# Designing a minibinder against GldH

A tyrosine lies exposed on a β-sheet of the gliding motility lipoprotein GldH, from a Flavobacteriales bacterium, offering both a ring for packing and a hydroxyl for hydrogen bonding. A 63-residue minibinder was modelled against the surrounding site.

Target sequence, possibly a single domain: MTNRHVFITALVTLTLFVSSCDQEQFFFEAKVIEQGEWPLDYSPFFSFNTTDTSSYLDFYLDIRNNEKYRYRNIYTFIDMTFPNGRQLKDTIHFPNMATSDGAWTGKGIGGSYDNSILYKSRKKLPLPGDYKIKVTHAMRDTVLVGIEKVGIHIDLHNAK

Starting binder: QSEEEAEKELEEYLKWLLEDYKKMGDPEKGRQYAKLMRKMFKLIKKNGPNKNYVVSLDDDDEQ

In silico complex, binder last:
């Protein structure tokens, strides 16, 4: 086996990973929750600027949990501030972080599990300018244990 | 469980939520969030706990 065979195999593997990430993404950002301990008074903050008021968008909350998470479900508050200062407040209930038997449903290996939760579908942004999004946990815990990342991603809605 | 137990748990959660936001110095946010969670728990009571729910309020809904 020559070094060229190893190099070709590695290149093909990298190309396949890059190709699998080719999606119509409008926005993506994630924040690490320090030590996997999410305080009630910490609201991960996301912002973006846009002039696009005509595209239909799908909004996702991304939550990474680990084996220390003690619930099957999660409640969150998601606050969006529009360019004119108007606010929209959402609360989300997602019941399926784990099955009824306690198996994690999120994607991953090695004890971390990624959940993507659609919370707005086929919506337009009504104004050009700066948008702000804050996410707060709404569980009955002063510190929510077992959450490693909180993110927002927004995709262009597939019209079918 | 029973409707009385579920309502008691809801009121205990809302009391805790309002108290914690008061301690953080933002009692108005606590009231807004309590309103959202009360609406959420009504949906769960009506349609069951094993579904995704989203409840929304904007500034016009804060009347």
């Amino acid at each position: 086996m020559t070094n060229r065979h190893v190099f070709i195999t590695a290149l093909v593997t990298l190309t396949l990973f890059v190709s699998s990430c080719d999606q119509e993404q409008f926005f993506f950002e994630a924040k690490v929750i320090e030590q996997g301990e999410w305080p009630l008074d910490y609201s991960p903050f996301f912002s973006f600027n846009t002039t696009d008021t005509s595209s239909y968008l799908d909004f996702y909350l991304d939550i990474r949990n680990n084996e220390k998470y003690r619930y099957r479900n999660i409640y969150t508050f998601i606050d969006m501030t529009f360019p004119n200062g108007r606010q929209l407040k959402d609360t989300i209930h997602f019941p399926n972080m784990a099955t009824s038997d306690g198996a994690w449903t999120g994607k991953g290996i090695g004890g971390s599990y990624d959940n993507s939760i659609l919370y707005k579908s086929r919506k337009k942004l009504p104004l050009p300018g700066d948008y702000k999004i804050k996410v707060t946990h709404a569980m009955r815990d002063t510190v929510l244990v077992g959450i490693e990342k909180v993110g927002i991603h927004i995709d262009l809605h597939n019209a079918k | 469980q029973s409707e009385e137990e579920a309502e008691k748990e809801l009121e205990e959660y809302l009391k805790w939520l309002l108290e914690d936001y008061k301690k953080m110095g933002d009692p108005e946010k606590g009231r807004q969030y309590a309103k959202l969670m009360r609406k959420m728990f009504k949906l769960i009571k009506k349609n069951g706990p094993n579904k995704n729910y989203v409840v929304s309020l904007d500034d016009d809904d804060e009347q």

The binder's second helix covered that tyrosine, target Tyr75, and its first helix reached the target loops bearing Leu40 and Arg140. A short binder strand and its adjoining tail paired with the target strand running from Gln87 to His93. All structures and binding effects here were computed, not measured, and may be mistaken.

## 1. M40Y and N52M

Binder Met40, in the second helix, nestled among target Tyr75, Thr91, Ile92 and His93, while loop residue Asn52 touched target Phe94. Predicted affinity was far lower, and the pair was dropped. No reliable pose emerged. A rigid ring may not fit where methionine did, though neither substitution was tested alone.

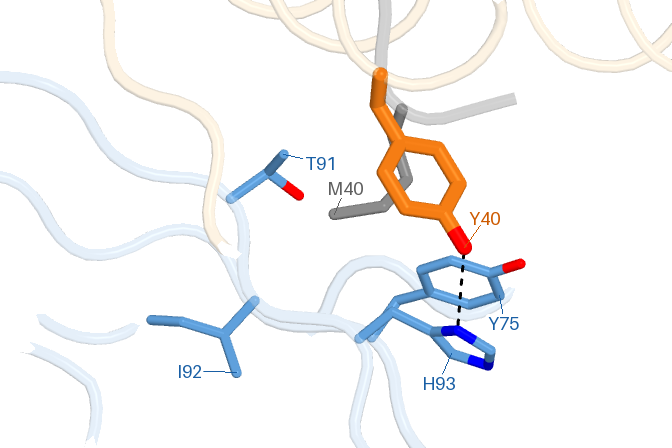
M40Y beside target Tyr75, Thr91, Ile92 and His93, with the old side chain gray, the new one orange and target residues blue. Dashes in these pictures mark polar contacts in a single prediction; only those that persist from model to model count as bonds in the text.

## 2. Y33F and D59E

Binder Tyr33 lay against target Phe77 and hydrogen-bonded to target Asp79; the tail's Asp59 met target Arg86 and Gln87. Predicted binding was greatly reduced relative to the start. Phe33 kept the aromatic contact but lost Asp79, and Glu59 lost a hydrogen bond to the Gln87 backbone. Leaving the target carboxylate without its hydroxyl partner was plausibly costly, although the tail may have contributed.

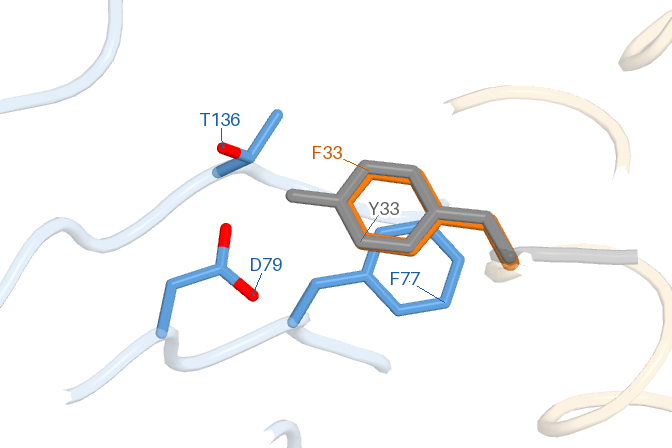
Y33F with target Phe77, Asp79 and Thr136.

## 3. F41T and D58S

The second helix's Phe41 rested on target Tyr75, and binder Asp58 formed a salt bridge with target Arg86. Together these substitutions were expected to reduce affinity. Thr41 made no lasting contact, and Ser58 only grazed target Leu88. Lost aromatic packing, the lost charge pair or both could be responsible.

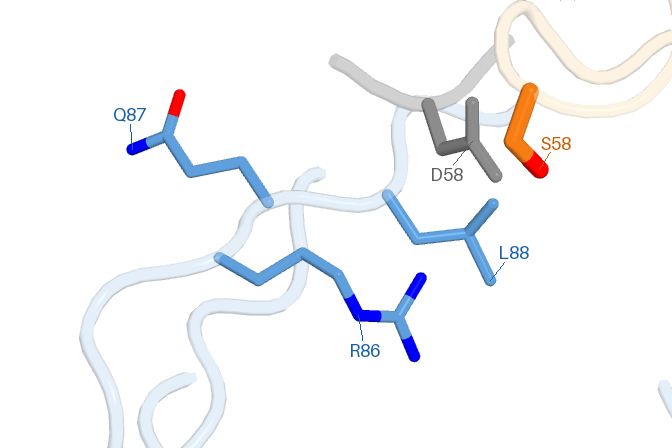
D58S near target Arg86, Gln87 and Leu88.

## 4. Y21M and M24K

In the binder's first helix, Tyr21 and Met24 both touched target Leu40, with Met24 also reaching target Asp41. This design had lower predicted affinity. Met21 made no steady contact, Lys24 scarcely reached Asp41, and binder Trp16 and Asp20 lost contacts too. Thinner hydrophobic cover over Leu40 may have loosened the helix's hold.

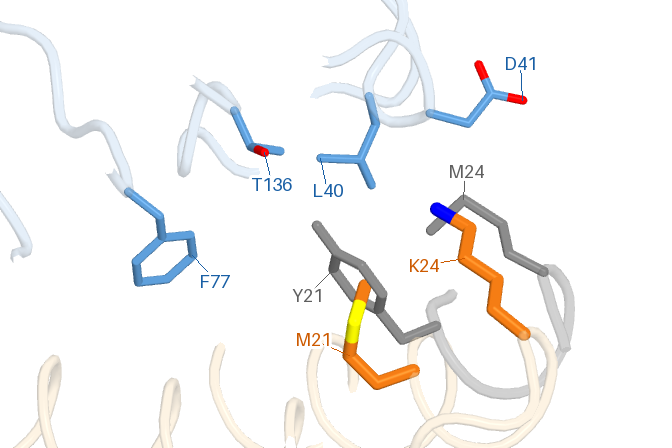
Y21M and M24K with target Leu40, Asp41, Phe77 and Thr136.

## 5. I44Q

Binder Ile44, in the second helix, leaned on target Tyr75 and His93. Predicted binding was essentially unchanged, so the start remained the best design so far. Gln44 hydrogen-bonded to both residues, perhaps offsetting packing lost in and beside the binder's strand.

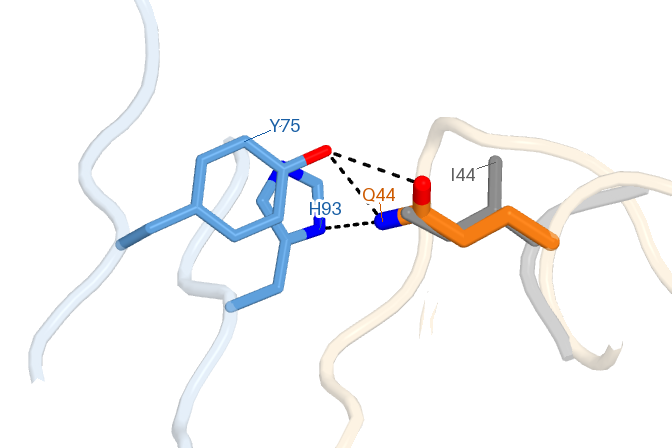
I44Q beside target Tyr75 and His93.

## 6. W16F

The first helix's Trp16 spanned target Leu40, Arg140 and Asp141. The substitution left predicted affinity about the same and was not kept. Phe16 gave up Leu40 but held the other two, suggesting that a smaller ring sufficed. Some tail contacts also disappeared.

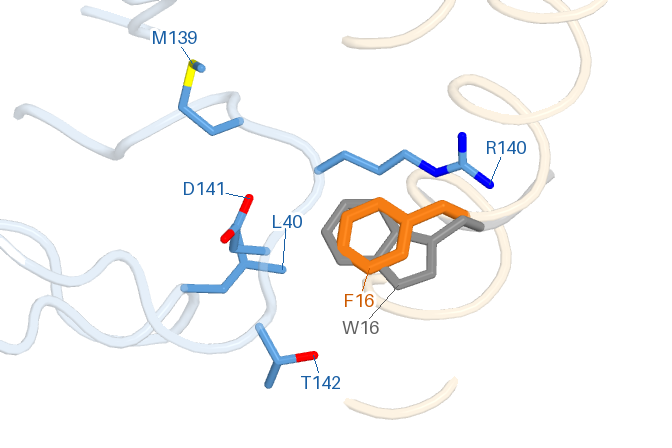
W16F among target Leu40, Arg140 and Asp141.

## 7. M37L and V55Q

Binder Met37 sat among target Tyr75, Phe77 and Thr91, while the binder strand's Val55 met Thr91 through both backbone and side chain. Predicted binding was sharply reduced, and the binder could not be placed with confidence. Branching at position 37 or polarity at 55 might have disturbed the packing around Thr91.

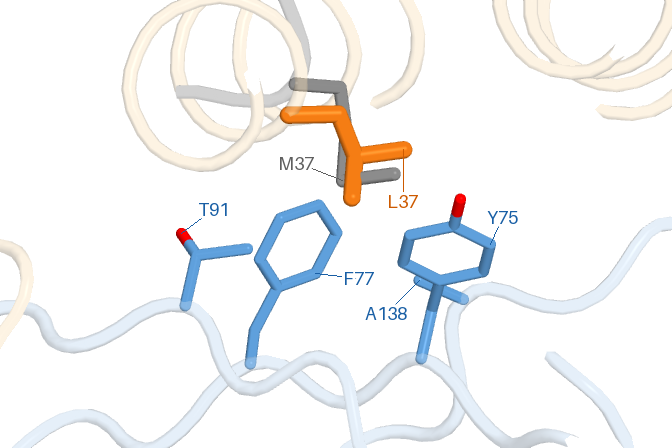
M37L with target Tyr75, Phe77, Thr91 and Ala138.

## 8. L36F

Binder Leu36 lay across target Lys89 and Thr91. This single substitution was expected to reduce affinity greatly. Phe36 kept both partners, but binder Leu17, Tyr33 and Val55 lost packing against target Phe77, Asp79 and Thr91, respectively. The bulkier ring probably wedged its neighbours away from the sheet.

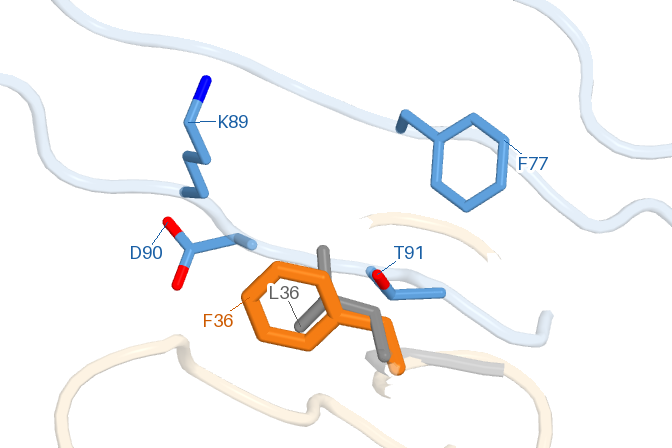
L36F against target Phe77, Lys89, Asp90 and Thr91.

## 9. Y21F

Binder Tyr21 contacted the target loop at Leu40. Predicted affinity hardly moved, and tyrosine was retained. Phe21 made the same contact, which suggests that the hydroxyl added little against this nonpolar side chain.

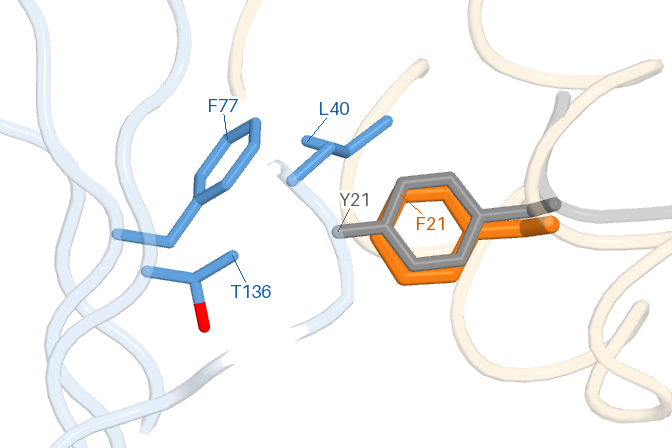
Y21F near target Leu40, Phe77 and Thr136.

## 10. M24I and M40E

Binder Met24 touched target Leu40 and Asp41, and binder Met40 filled the space between target Tyr75 and the strand from Thr91 to His93. Predicted affinity was much lower than the start's, with no dependable pose to inspect. Burying a carboxylate at position 40 is a likely cause, though this design did not isolate it.

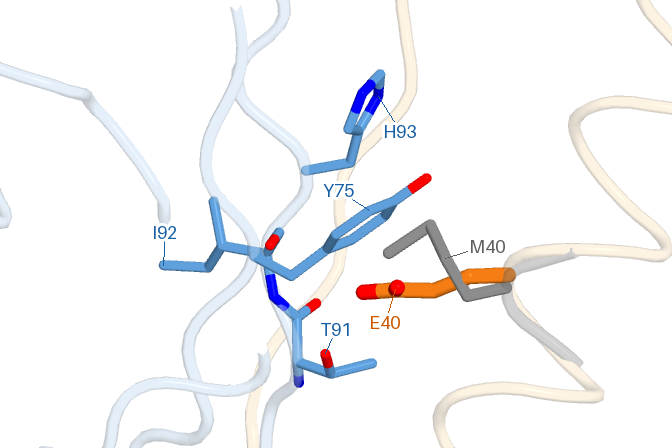
M40E, laid onto the earlier design's pose, with target Tyr75, Thr91, Ile92 and His93.

## 11. V54Y and L57S

The binder strand's Val54 touched target Tyr119, and binder Leu57 paired backbones with target Lys89. Predicted binding was about the same, and neither substitution was carried forward. Tyr54 added hydrogen bonds to target Asp90 and Lys120, and Ser57 kept the backbone pairing. Binder Asp59 meanwhile let go of target Arg86 and Gln87, so gains and losses may have cancelled.

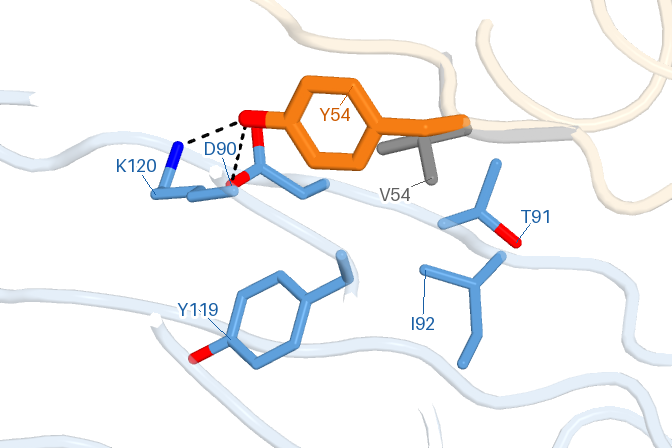
V54Y with target Asp90, Ile92, Tyr119 and Lys120.

## 12. V55E and D59N

Binder Val55 paired with target Thr91, and binder Asp59 lay along target Arg86 and Gln87. A large fall in predicted affinity followed, and the binding pose was uncertain. Glutamate favors strands less than valine does and may have weakened the pairing, but removing a negative charge near Arg86 could also have mattered.

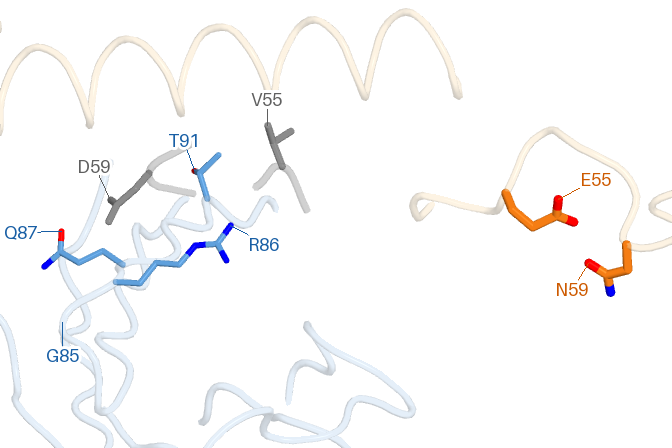
V55E and D59N, laid onto the earlier design's pose, with target Arg86, Gln87 and Thr91.

## 13. K29E and V54T

Binder Lys29, in the second helix, had no persistent target contact, while binder Val54 rested on target Tyr119. Predicted binding was improved, making this the best design so far, and both substitutions were carried forward.

Glu29 formed salt bridges with target Lys89 and Lys134, despite lying near target Asp79. Thr54 added packing against target Ile92 and a hydrogen bond to the Tyr119 backbone. Binder Ser56 gained a hydrogen bond to target Lys120, while binder Val55 and Asp59 lost contacts. The charge reversal probably suited the lysines, and threonine offered a hydroxyl while keeping valine's strand-friendly branching. Their contributions were not separated.

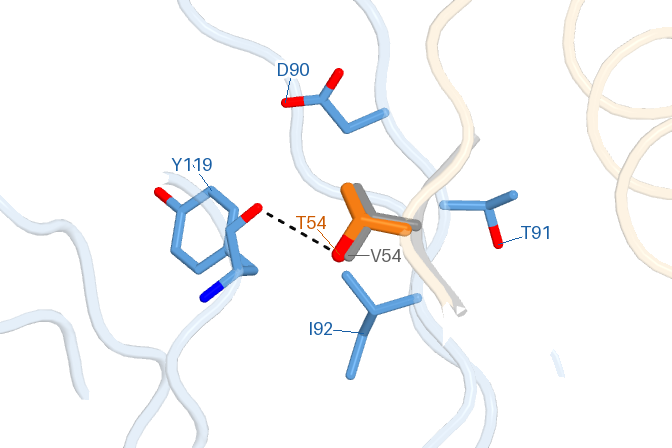
V54T beside target Asp90, Thr91, Ile92 and Tyr119.

## 14. D20Q

The first helix's Asp20 lay against target Leu40. Compared with design 13, the substitution was expected to enhance affinity, and it was kept. Gln20 still touched Leu40, binder Trp16 gained target Thr142, and binder Thr54 shifted its packing from target Tyr119 to Asp90. A neutral amide may sit more comfortably beside Leu40 and its acidic neighbour Asp41, though the contacts do not settle this.

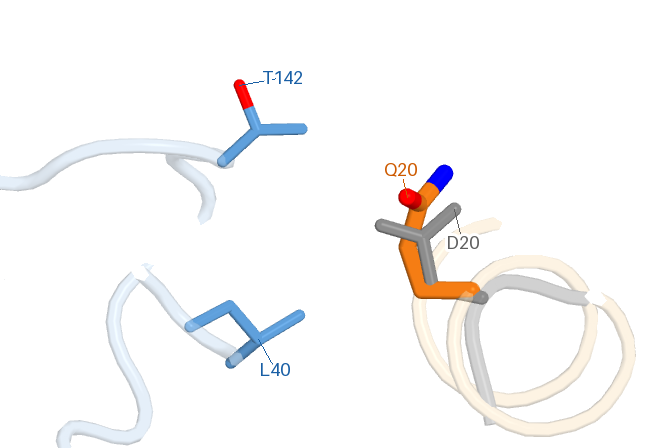
D20Q with target Leu40 and Thr142.

## 15. M24I and M37F

In design 14, binder Met24 touched target Asp41, and binder Met37 reached target Tyr75, Phe77, Thr91 and Ala138. Predicted affinity stayed roughly level, so both methionines remained. Ile24 added target Leu40, whereas Phe37 touched only Tyr75, which binder Phe41 no longer reached. A gain at one position may have masked a loss at the other.

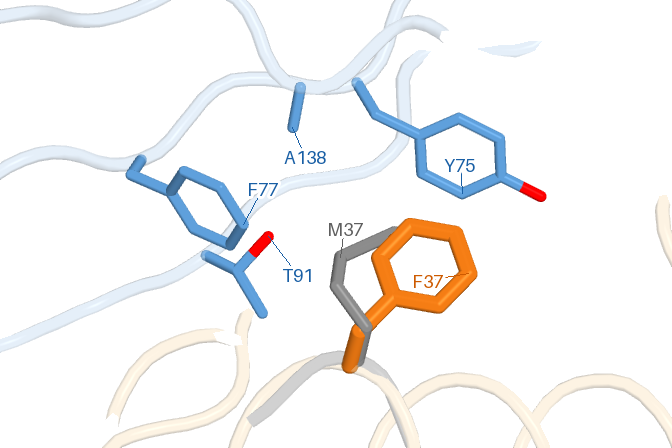
M37F among target Tyr75, Phe77, Thr91 and Ala138.

## 16. K51F

Lys51, in a binder loop, only brushed target His93 and Pro95. Predicted binding was effectively unchanged from design 14. Phe51 made equally marginal contact, so this side chain probably lay too far out to matter.

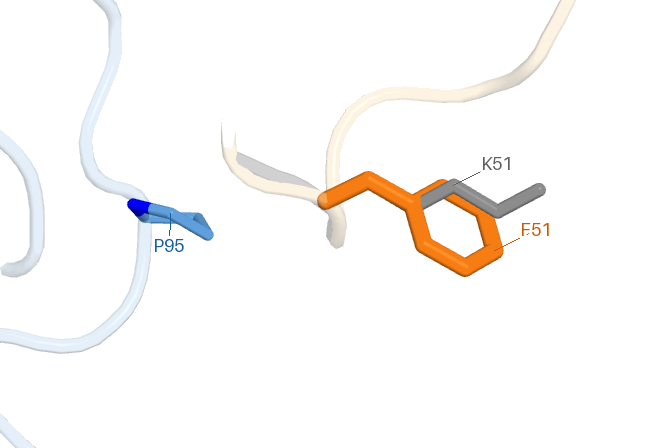
K51F near target Pro95.

## 17. L17Y

The first helix's Leu17 just reached target Phe77. With tyrosine, predicted affinity was lower than for the best design so far. Tyr17 lay against target Leu40 and Phe77, and binder Leu36 also gained Phe77, while binder Asp60 lost its salt bridge to target Arg86. These contacts do not readily explain the result; crowding or a buried hydroxyl might.

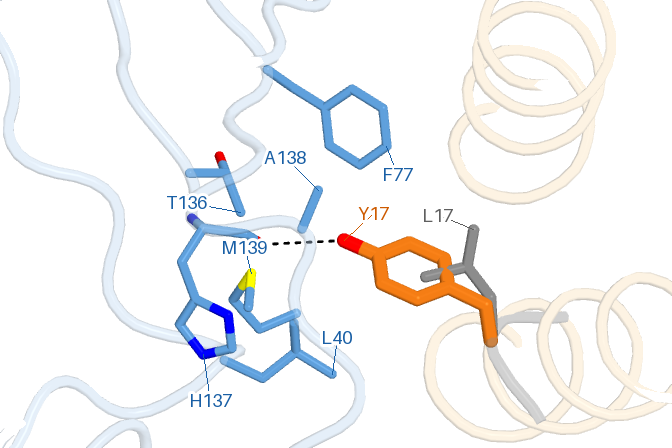
L17Y with target Leu40, Phe77, Thr136 and Ala138.

## 18. E9N

Binder Glu9, in the first helix, had no stable target partner. The substitution had no appreciable effect on predicted affinity and was left out. Asn9 made a backbone hydrogen bond with target Arg140. Binder Asp60 again lost target Arg86, suggesting that this loss alone did not explain design 17.

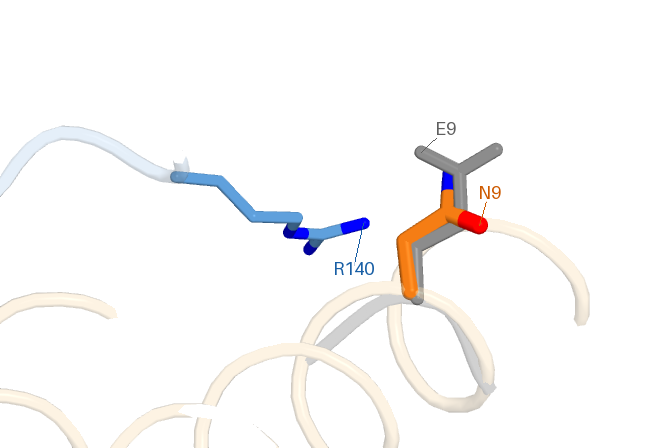
E9N beside target Arg140.

## 19. T54Y

Binder Thr54 touched target Asp90 and Ile92 and hydrogen-bonded to the backbone of target Tyr119. Predicted binding was comparable to that of design 14, and threonine stayed. Tyr54 hydrogen-bonded to target Asp90 and Lys120 instead, while binder Asn52 and Asp60 lost contacts. One polar network apparently replaced another of similar value.

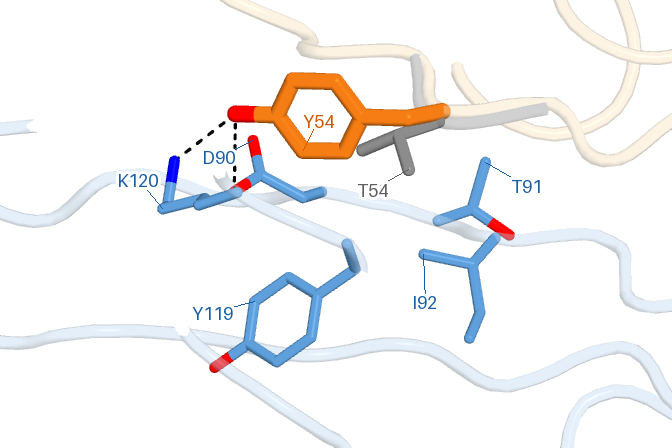
T54Y with target Asp90, Ile92, Tyr119 and Lys120.

## The final design and what GldH wants

Design 14, carrying D20Q, K29E and V54T, was the best overall, with a confidently modelled interface and far higher predicted affinity than the start.

Final binder: QSEEEAEKELEEYLKWLLEQYKKMGDPEEGRQYAKLMRKMFKLIKKNGPNKNYTVSLDDDDEQ

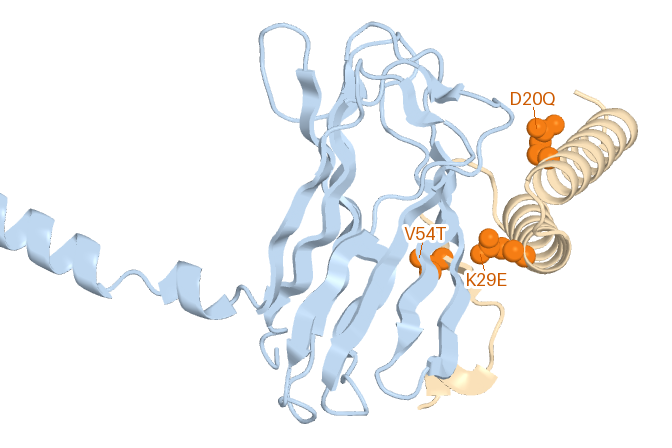
The final complex, with the target pale blue, the binder pale orange and side chains that differ from the start as orange spheres.

The predictions favor a closely fitted hydrophobic face over target Tyr75, Phe77 and Thr91, built from binder Leu36, Met37, Met40 and Phe41, with Tyr33 bonding to target Asp79. They favor strand pairing through binder Tyr53, Val55 and Leu57, and aromatic rings at binder positions 16 and 21 against the target loops. Around this core, they prefer neutral glutamine at binder position 20, and glutamate at 29, facing the target lysines, in combination with threonine or tyrosine at 54. Binder positions 9, 44 and 51 tolerated the substitutions tried.

The clearest things to avoid are phenylalanine at binder position 36 and tyrosine at 17, each of which lowered predicted affinity alone. With less certainty, because they came in pairs, the predictions also disfavor tyrosine or glutamate at 40, glutamine or glutamate at 55, leucine at 37, removal of the Tyr33 hydroxyl, and loss of the rings at 21 and 41.